The surface this binder covers has two parts: a stretch of loop and helix near the target's N-terminus, rich in hydrophobic side chains, and a set of strands and loops where nonpolar patches lie among charged residues. The target is an alpha-galactosidase NEW3 domain-containing protein from Archaea, and the binder is a helical miniprotein of 89 residues.

Target sequence: MALFNIFGKKDSGSELMKGLPFKLVSEWTPYRLYSGKRSSSSLSMRVKNMTKETLLTSIVIQLPDQLSFDEIGVSKEKEMRLGDLAPGEERELRAEVFNNLKADPGEYTVSLTAIAHYRDYGHVLNAIKKKALINVV

Starting binder: MSEEELEKLDKLTEIYNKKVEKIAKKYNLNESQKKELIWMIGPMLPEGRFEEAFDSMKDVVPEELAKKILLDLHKEFKKGIEKYLKEQQ

This is the structural model for those sequences.
Amino acid sequence: MALFNIFGKKDSGSELMKGLPFKLVSEWTPYRLYSGKRSSSSLSMRVKNMTKETLLTSIVIQLPDQLSFDEIGVSKEKEMRLGDLAPGEERELRAEVFNNLKADPGEYTVSLTAIAHYRDYGHVLNAIKKKALINVV
Amino acid sequence: MSEEELEKLDKLTEIYNKKVEKIAKKYNLNESQKKELIWMIGPMLPEGRFEEAFDSMKDVVPEELAKKILLDLHKEFKKGIEKYLKEQQ
Repeated sequence: MALFNIFGKKDSGSELMKGLPFKLVSEWTPYRLYSGKRSSSSLSMRVKNMTKETLLTSIVIQLPDQLSFDEIGVSKEKEMRLGDLAPGEERELRAEVFNNLKADPGEYTVSLTAIAHYRDYGHVLNAIKKKALINVV
Repeated sequence: MSEEELEKLDKLTEIYNKKVEKIAKKYNLNESQKKELIWMIGPMLPEGRFEEAFDSMKDVVPEELAKKILLDLHKEFKKGIEKYLKEQQ
């Protein structure tokens, strides 16, 4: 791929852009939301640095229109800046997600992206994306 | 990473972000859609993680448009990298 073609084989940056930098898992508590009333669930996430290098790390969570990070129904995206994760370090994070009377029954997809940065949070080195599914009943 | 490696990443990021601006203008993308291309798509396309990139882009545009944008962006970025590499010779 084009980014990796400009690094020499001895450059450490080339290795950090290969492979998957994180293990990311998530769980909802409670495991469902309810249609027709206010309800919420806590999204628990665990992110582990799978590389041999310290990674400046952030998590971005993106919600479908029917869900929100607030009781009003406005906030659809949350960025969580974790600072440096040492090799093998795991962090646990939580975010509350609301159904503010907008979601019909069905399955909804929440997108979770774990990003490794270089220099600062405005610079992206590598990332992975996972989906967290939640049912509204 | 060494300062030399960081400077290479700076240049790659500059090239990529310029192509994102070009693509955003071509497809009339809003700031949220541009942000997706910079933050989420940028790390994925170079590794051949096209399924992840496509899944990510579908969060912010319709499926058929996501495919068109990602193919076009990949083509433009590749051209930018090839130009940069020729200038280094």

All structures and binding effects described here are computed, not measured. Each mutant is made from the running best, initially the starting binder, and compared with it. Its mutations carry forward only if it becomes the running best.

Begin with D10T/F77D. Binder Asp10, in helix 1, forms a salt bridge with target Arg119, while Phe77, in helix 4, rests against target Leu3. This form is predicted to perform worse than the running best. It has no reliable modelled placement, but losing a charge pair and putting a carboxylate beside a leucine are both plausible costs.

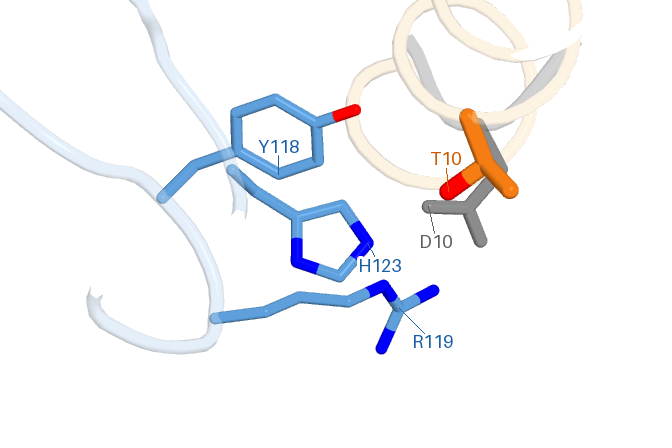
D10T laid onto the earlier pose near target Tyr118, Arg119 and His123, with the old side chain gray, the new one orange and target residues blue. The close-ups each come from a single predicted structure, whose polar contacts are dashed; the text counts only contacts that most of the models share.

In P46L/E52L/V60A/L85K, binder Pro46 and Leu85 start out against target Phe4 and Ile6, respectively. Binder Glu52 grazes target Leu20, and binder Val60 has no steady partner. The computed outcome is a large loss. No dependable pose emerges, and the damage cannot be traced to one mutation.

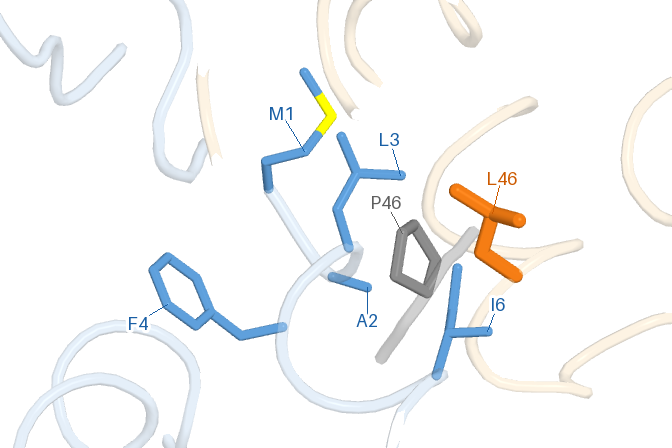
P46L beside target Leu3, Phe4 and Ile6.

T13D/M40N changes binder Thr13, which hydrogen-bonds to target Tyr118, and Met40, which reaches from helix 2 to target Thr113 and Ile115. The predicted effect on binding is strongly detrimental. The new contacts are uncertain, though a short, polar asparagine may cover the strand surface poorly.

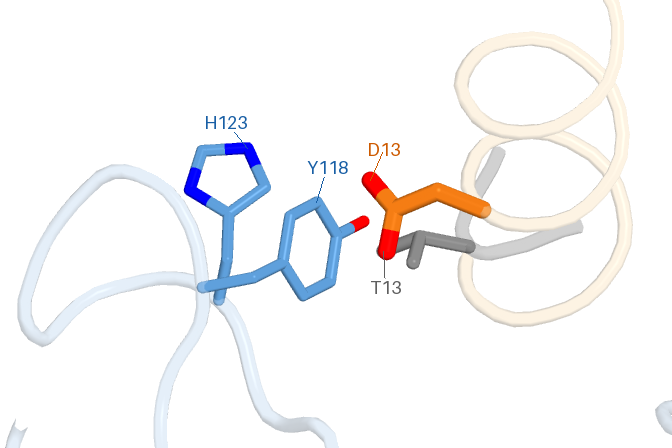
T13D laid onto the earlier pose near target Tyr118 and His123.

L12I/F77H alters two hydrophobic contacts, binder Leu12 with target Ile6 and binder Phe77 with target Leu3. Predicted binding is reduced. Neither replacement keeps a steady contact, and binder Glu5 loses contacts with target Ser12. Even an isomer of leucine may lack the shape to reach the same partner.

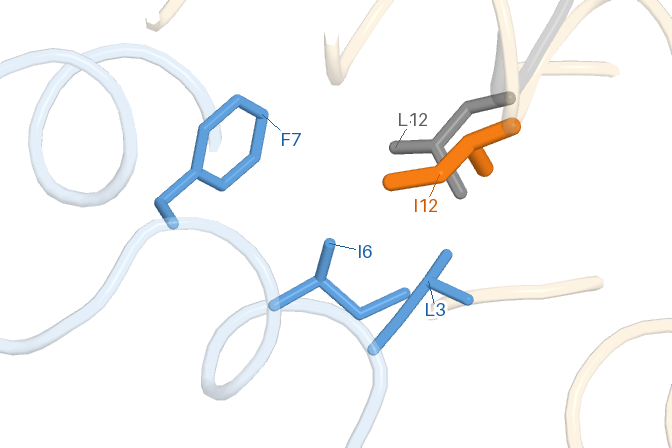
L12I with target Leu3, Ile6 and Phe7.

Now take P46L/F77W, which enlarges the binder residues touching target Phe4 and Leu3. This mutant is expected to bind far more weakly than the running best. Crowding is possible, but there is no trustworthy pose to confirm it.

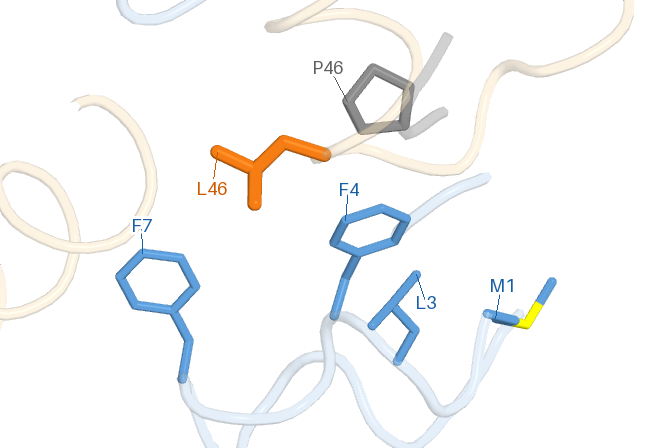
P46L near target Met1, Leu3, Phe4 and Phe7.

M1E/E5H/D10R/P46A replaces binder Met1, on target Gly13 and Leu16; Glu5, hydrogen-bonded to target Ser12 and Gly13; Asp10, paired with target Arg119; and Pro46, on target Phe4. This form is predicted to perform far worse. Its placement is unresolved, though Arg10 may repel target Arg119.

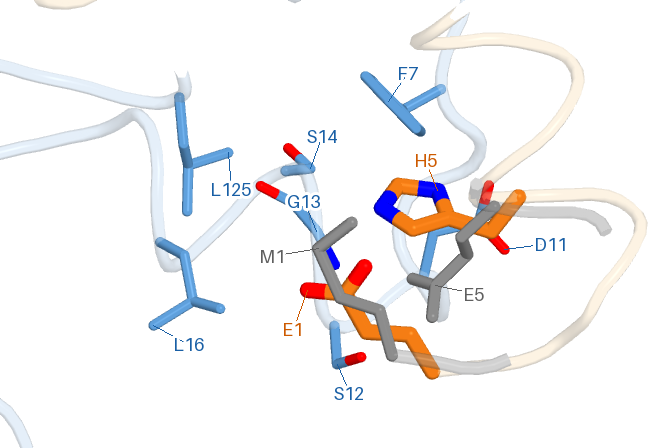
E5H and M1E laid onto the earlier pose near target Asp11, Ser12, Gly13 and Leu16.

W39R/P46I changes two residues in binder helix 2: Trp39, lying on target Val60 and Ile115, and Pro46, on target Phe4. The computed outcome is an improvement, making this the running best. Arg39 keeps both nonpolar contacts and takes over the salt bridge to target Glu77 from binder Lys35. Ile46 settles against target Met17 and Lys18. Arginine probably suits its site by combining a hydrocarbon stem with a charged tip, but the mutations' contributions cannot be separated.

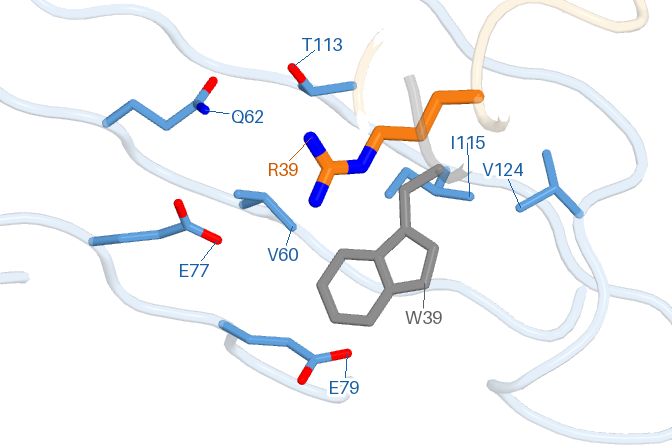
W39R with target Val60, Glu77 and Ile115.

M44R/K78E involves binder Met44 in helix 2 and Lys78 in helix 4, neither in steady contact with the target. The predicted effect is favorable, and both mutations carry forward. Arg44 hydrogen-bonds to the backbone of target Ala127, while Glu78 brushes target Phe4. The pose shifts, leaving binder Met40 on target Ala127, Ile128 and Lys129. The new bond, the repositioning or both may account for the gain.

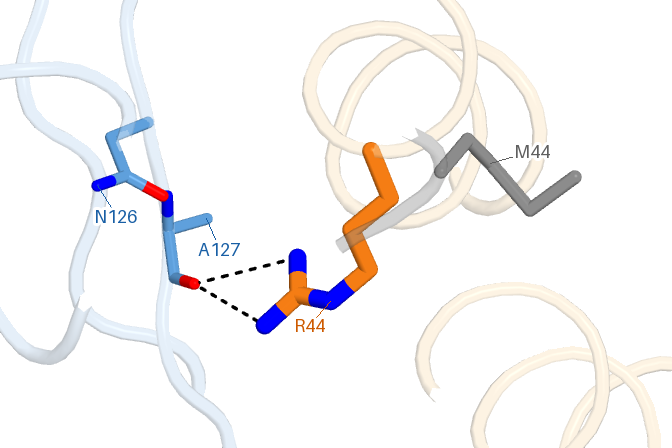
M44R with target Asn126 and Ala127.

In I46V/R49Y, both original binder residues meet target Met17: Ile46 leans on it, and Arg49 bonds to its backbone from a loop. Modelled binding is reduced. Val46 only skims target Leu3 and Phe4, and Tyr49 lies against target Lys18. Binder Leu9 also leaves Met17, suggesting that coverage of this methionine matters.

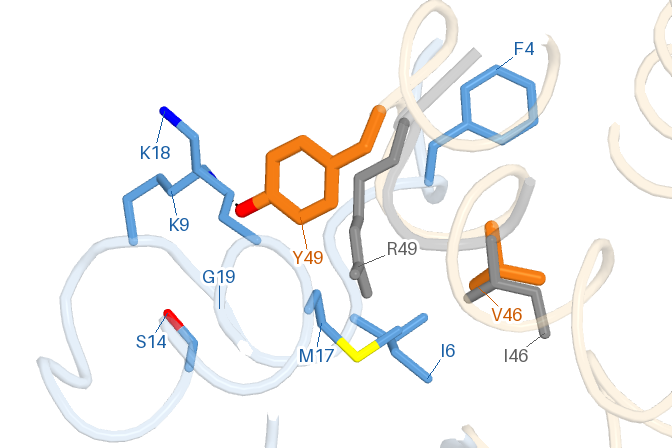
R49Y and I46V with target Phe4, Met17 and Lys18.

M40V/R49Y pairs the same replacement of Arg49 with a change to binder Met40, which spans target Ala127 to Lys129. This mutant is expected to bind far more weakly. Tyr49 again meets target Lys18, while Val40 scarcely reaches target Thr113 and Lys129. Valine seems too short for this strand, although its effect is not isolated.

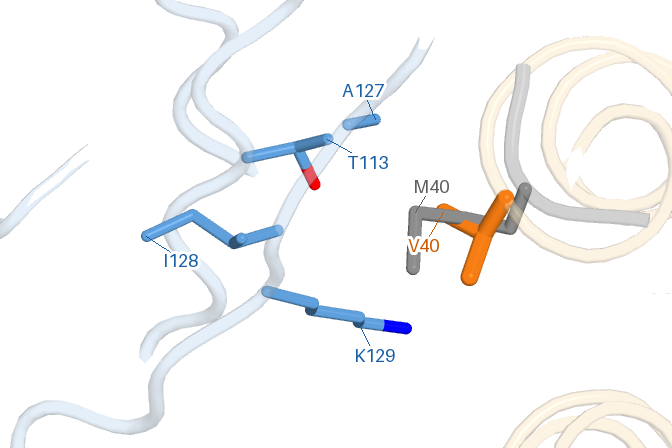
M40V with target Thr113, Ala127, Ile128 and Lys129.

M40Q/E47R changes that methionine along with binder Glu47, which hydrogen-bonds to target Ser14 and touches target Met17. This form is predicted to perform far worse. Gln40 retains only target Lys129, and Arg47 makes merely glancing contacts. Glutamine approaches methionine in length, so nonpolar character may matter as well as reach.

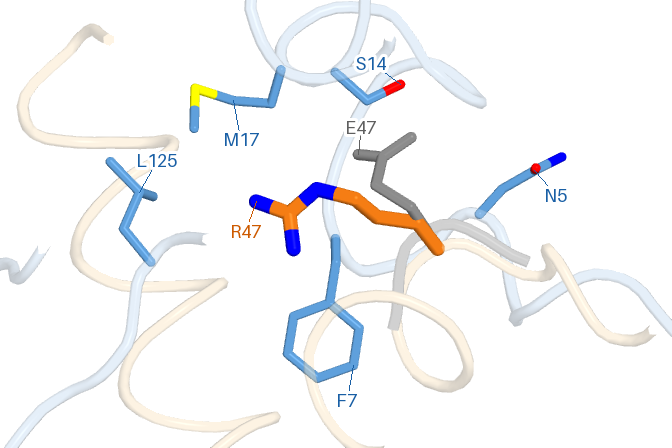
E47R with target Ser14, Met17 and Leu125.

Consider L6V/T13G/D59G/I81S. Binder Leu6 and Thr13 contact target Tyr118, Asp59 pairs with target Lys131, and Ile81 has no steady partner. The computed outcome is a large loss. Val6 still touches Tyr118, but the glycines give up a hydrogen bond and a salt bridge, and Ser81 remains unengaged. Glycine may also destabilize the binder's helices.

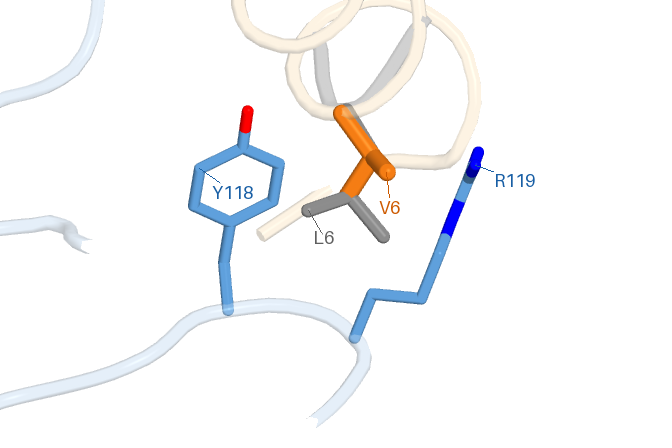
L6V near target Tyr118 and Arg119, with the old binder laid onto the new pose.

E7S/L9G alters binder helix 1, where Glu7 grazes target Arg119 and Leu9 nestles among target Phe7, Met17 and Tyr118. The predicted effect is strongly detrimental. No reliable pose results, but glycine presumably leaves a gap in that hydrophobic cluster.

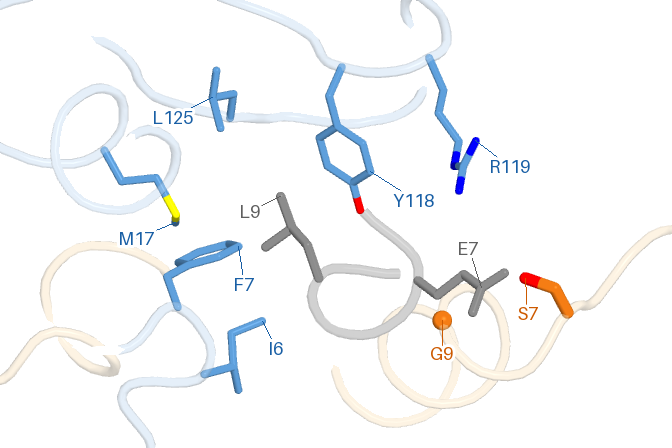
L9G and E7S laid onto the earlier pose near target Phe7, Met17, Tyr118 and Arg119.

L9K/I38Q replaces the same leucine and binder Ile38, which lightly touches target Val124. Predicted binding is greatly reduced. Lys9 keeps only target Tyr118, and Gln38 has no lasting contact. A charged tip probably fits poorly where leucine joined nonpolar side chains.

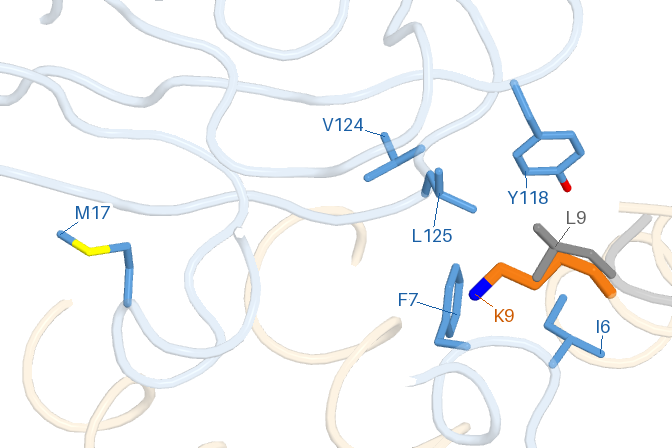
L9K with target Phe7, Met17 and Tyr118.

In E5L/M40I/R44L/F50L, binder Glu5 starts beside target Phe7 and Asp11, Met40 and Arg44 hold the strand around target Ala127, and Phe50 lacks a steady partner. This mutant is expected to bind far more weakly. Leu5 touches target Asp11 and Gly13, Ile40 keeps only target Lys129, and Leu44 and Leu50 are unengaged. A looser hold on the strand may outweigh any relief of repulsion from Asp11.

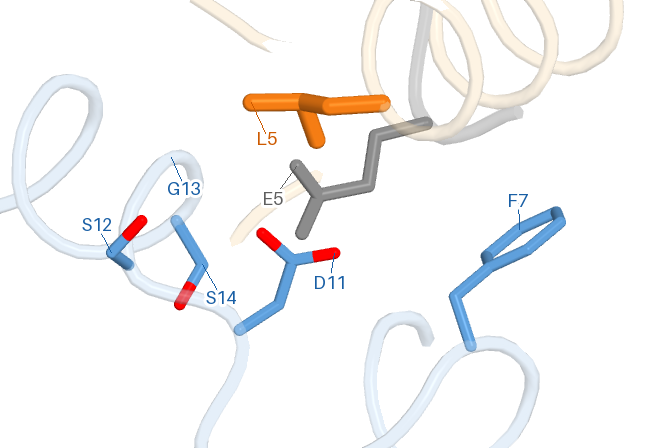
E5L with target Phe7, Asp11 and Gly13.

N17R/E36Q/E47A/L71E changes binder Glu36, salt-bridged to target Lys129, and Glu47, on target Ser14 and Met17, plus Asn17 and Leu71, which have no steady contacts. This form is predicted to perform better and becomes the running best. Binder Arg17 bonds to the backbone of target Gly122, Gln36 hydrogen-bonds to Lys129, Ala47 stays on Met17, and Glu71 is unengaged. Binder Arg49 also gains a bond to target Asn126. Together, the new hydrogen bonds may more than repay the lost polar contacts.

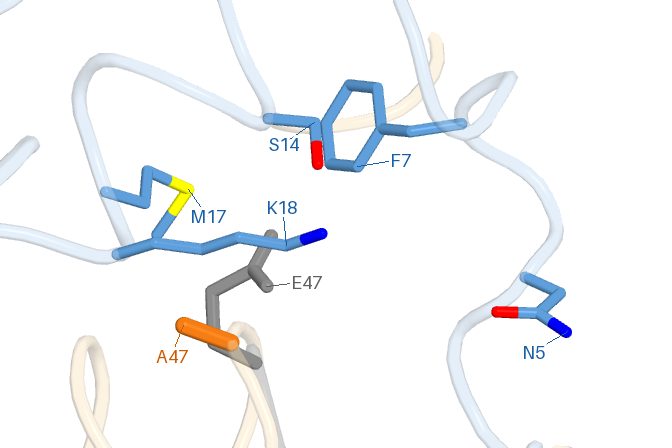
E47A with target Ser14, Met17 and Lys18.

E3Q/F77L replaces binder Glu3, paired with target Arg119, and Phe77, now against target Phe4. The computed outcome is a loss. Gln3 only brushes Arg119, and Leu77 meets target Leu3 instead. The missing salt bridge and aromatic contact are both likely costs.

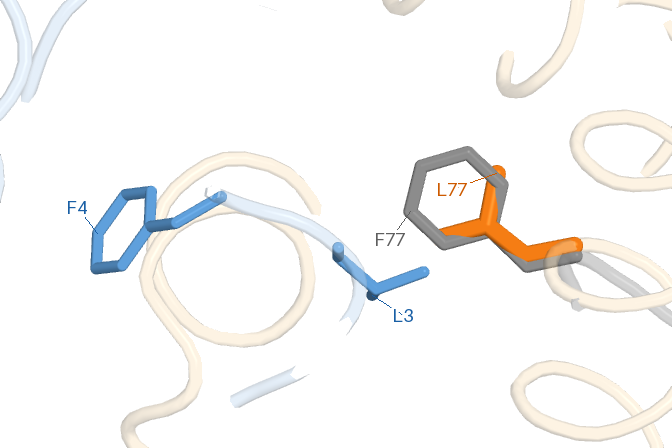
F77L with target Leu3 and Phe4.

R49L/I81K changes binder Arg49, which bonds to target Asn126 and the backbone of target Met17 and Lys18, and binder Ile81, now on target Phe4. The predicted effect is detrimental. Leu49 still touches Lys18 but cannot make those hydrogen bonds, while Lys81 brings a charge beside target Leu3. Either could explain the decline.

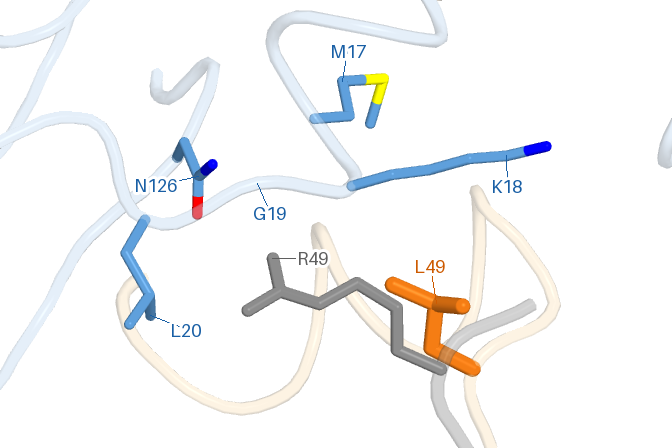
R49L with target Met17, Lys18 and Asn126.

The best design overall carries N17R/E36Q/W39R/M44R/P46I/E47A/L71E/K78E. It is predicted to bind far better than the starting binder, with a confidently modelled interface.

Final binder: MSEEELEKLDKLTEIYRKKVEKIAKKYNLNESQKKQLIRMIGPRLIAGRFEEAFDSMKDVVPEELAKKILEDLHKEFEKGIEKYLKEQQ

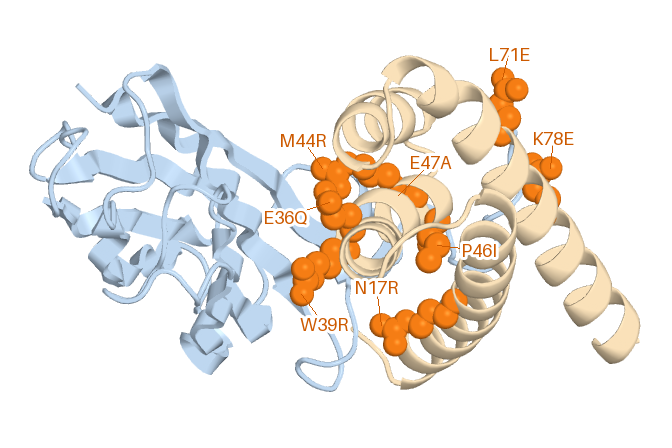
The final complex, with the target pale blue, the binder pale orange and side chains that differ from the start as orange spheres.

The predictions favor nonpolar cover for the target's N-terminal region: binder Leu9 among target Phe7, Met17 and Tyr118, Leu12 on target Ile6, Ile46 and Ala47 on target Met17, and Phe77 and Ile81 on target Phe4. Along the strands they favor a long, flexible, nonpolar Met40, with Arg39 lying across target Val60 and Ile115 to reach Glu77.

Around these contacts, the favored design uses binder Arg17, Arg44 and Arg49 to hydrogen-bond to the target's backbone, Thr13 to bond to target Tyr118, and acidic Glu3 and Asp10 to pair with target Arg119. Because the mutations came in groups, each preference is an inference. With that limit, the predictions argue against glycine or lysine at binder position 9, branched or polar replacements for Met40, replacing Phe77, and removing the backbone-binding arginines or the acids facing Arg119.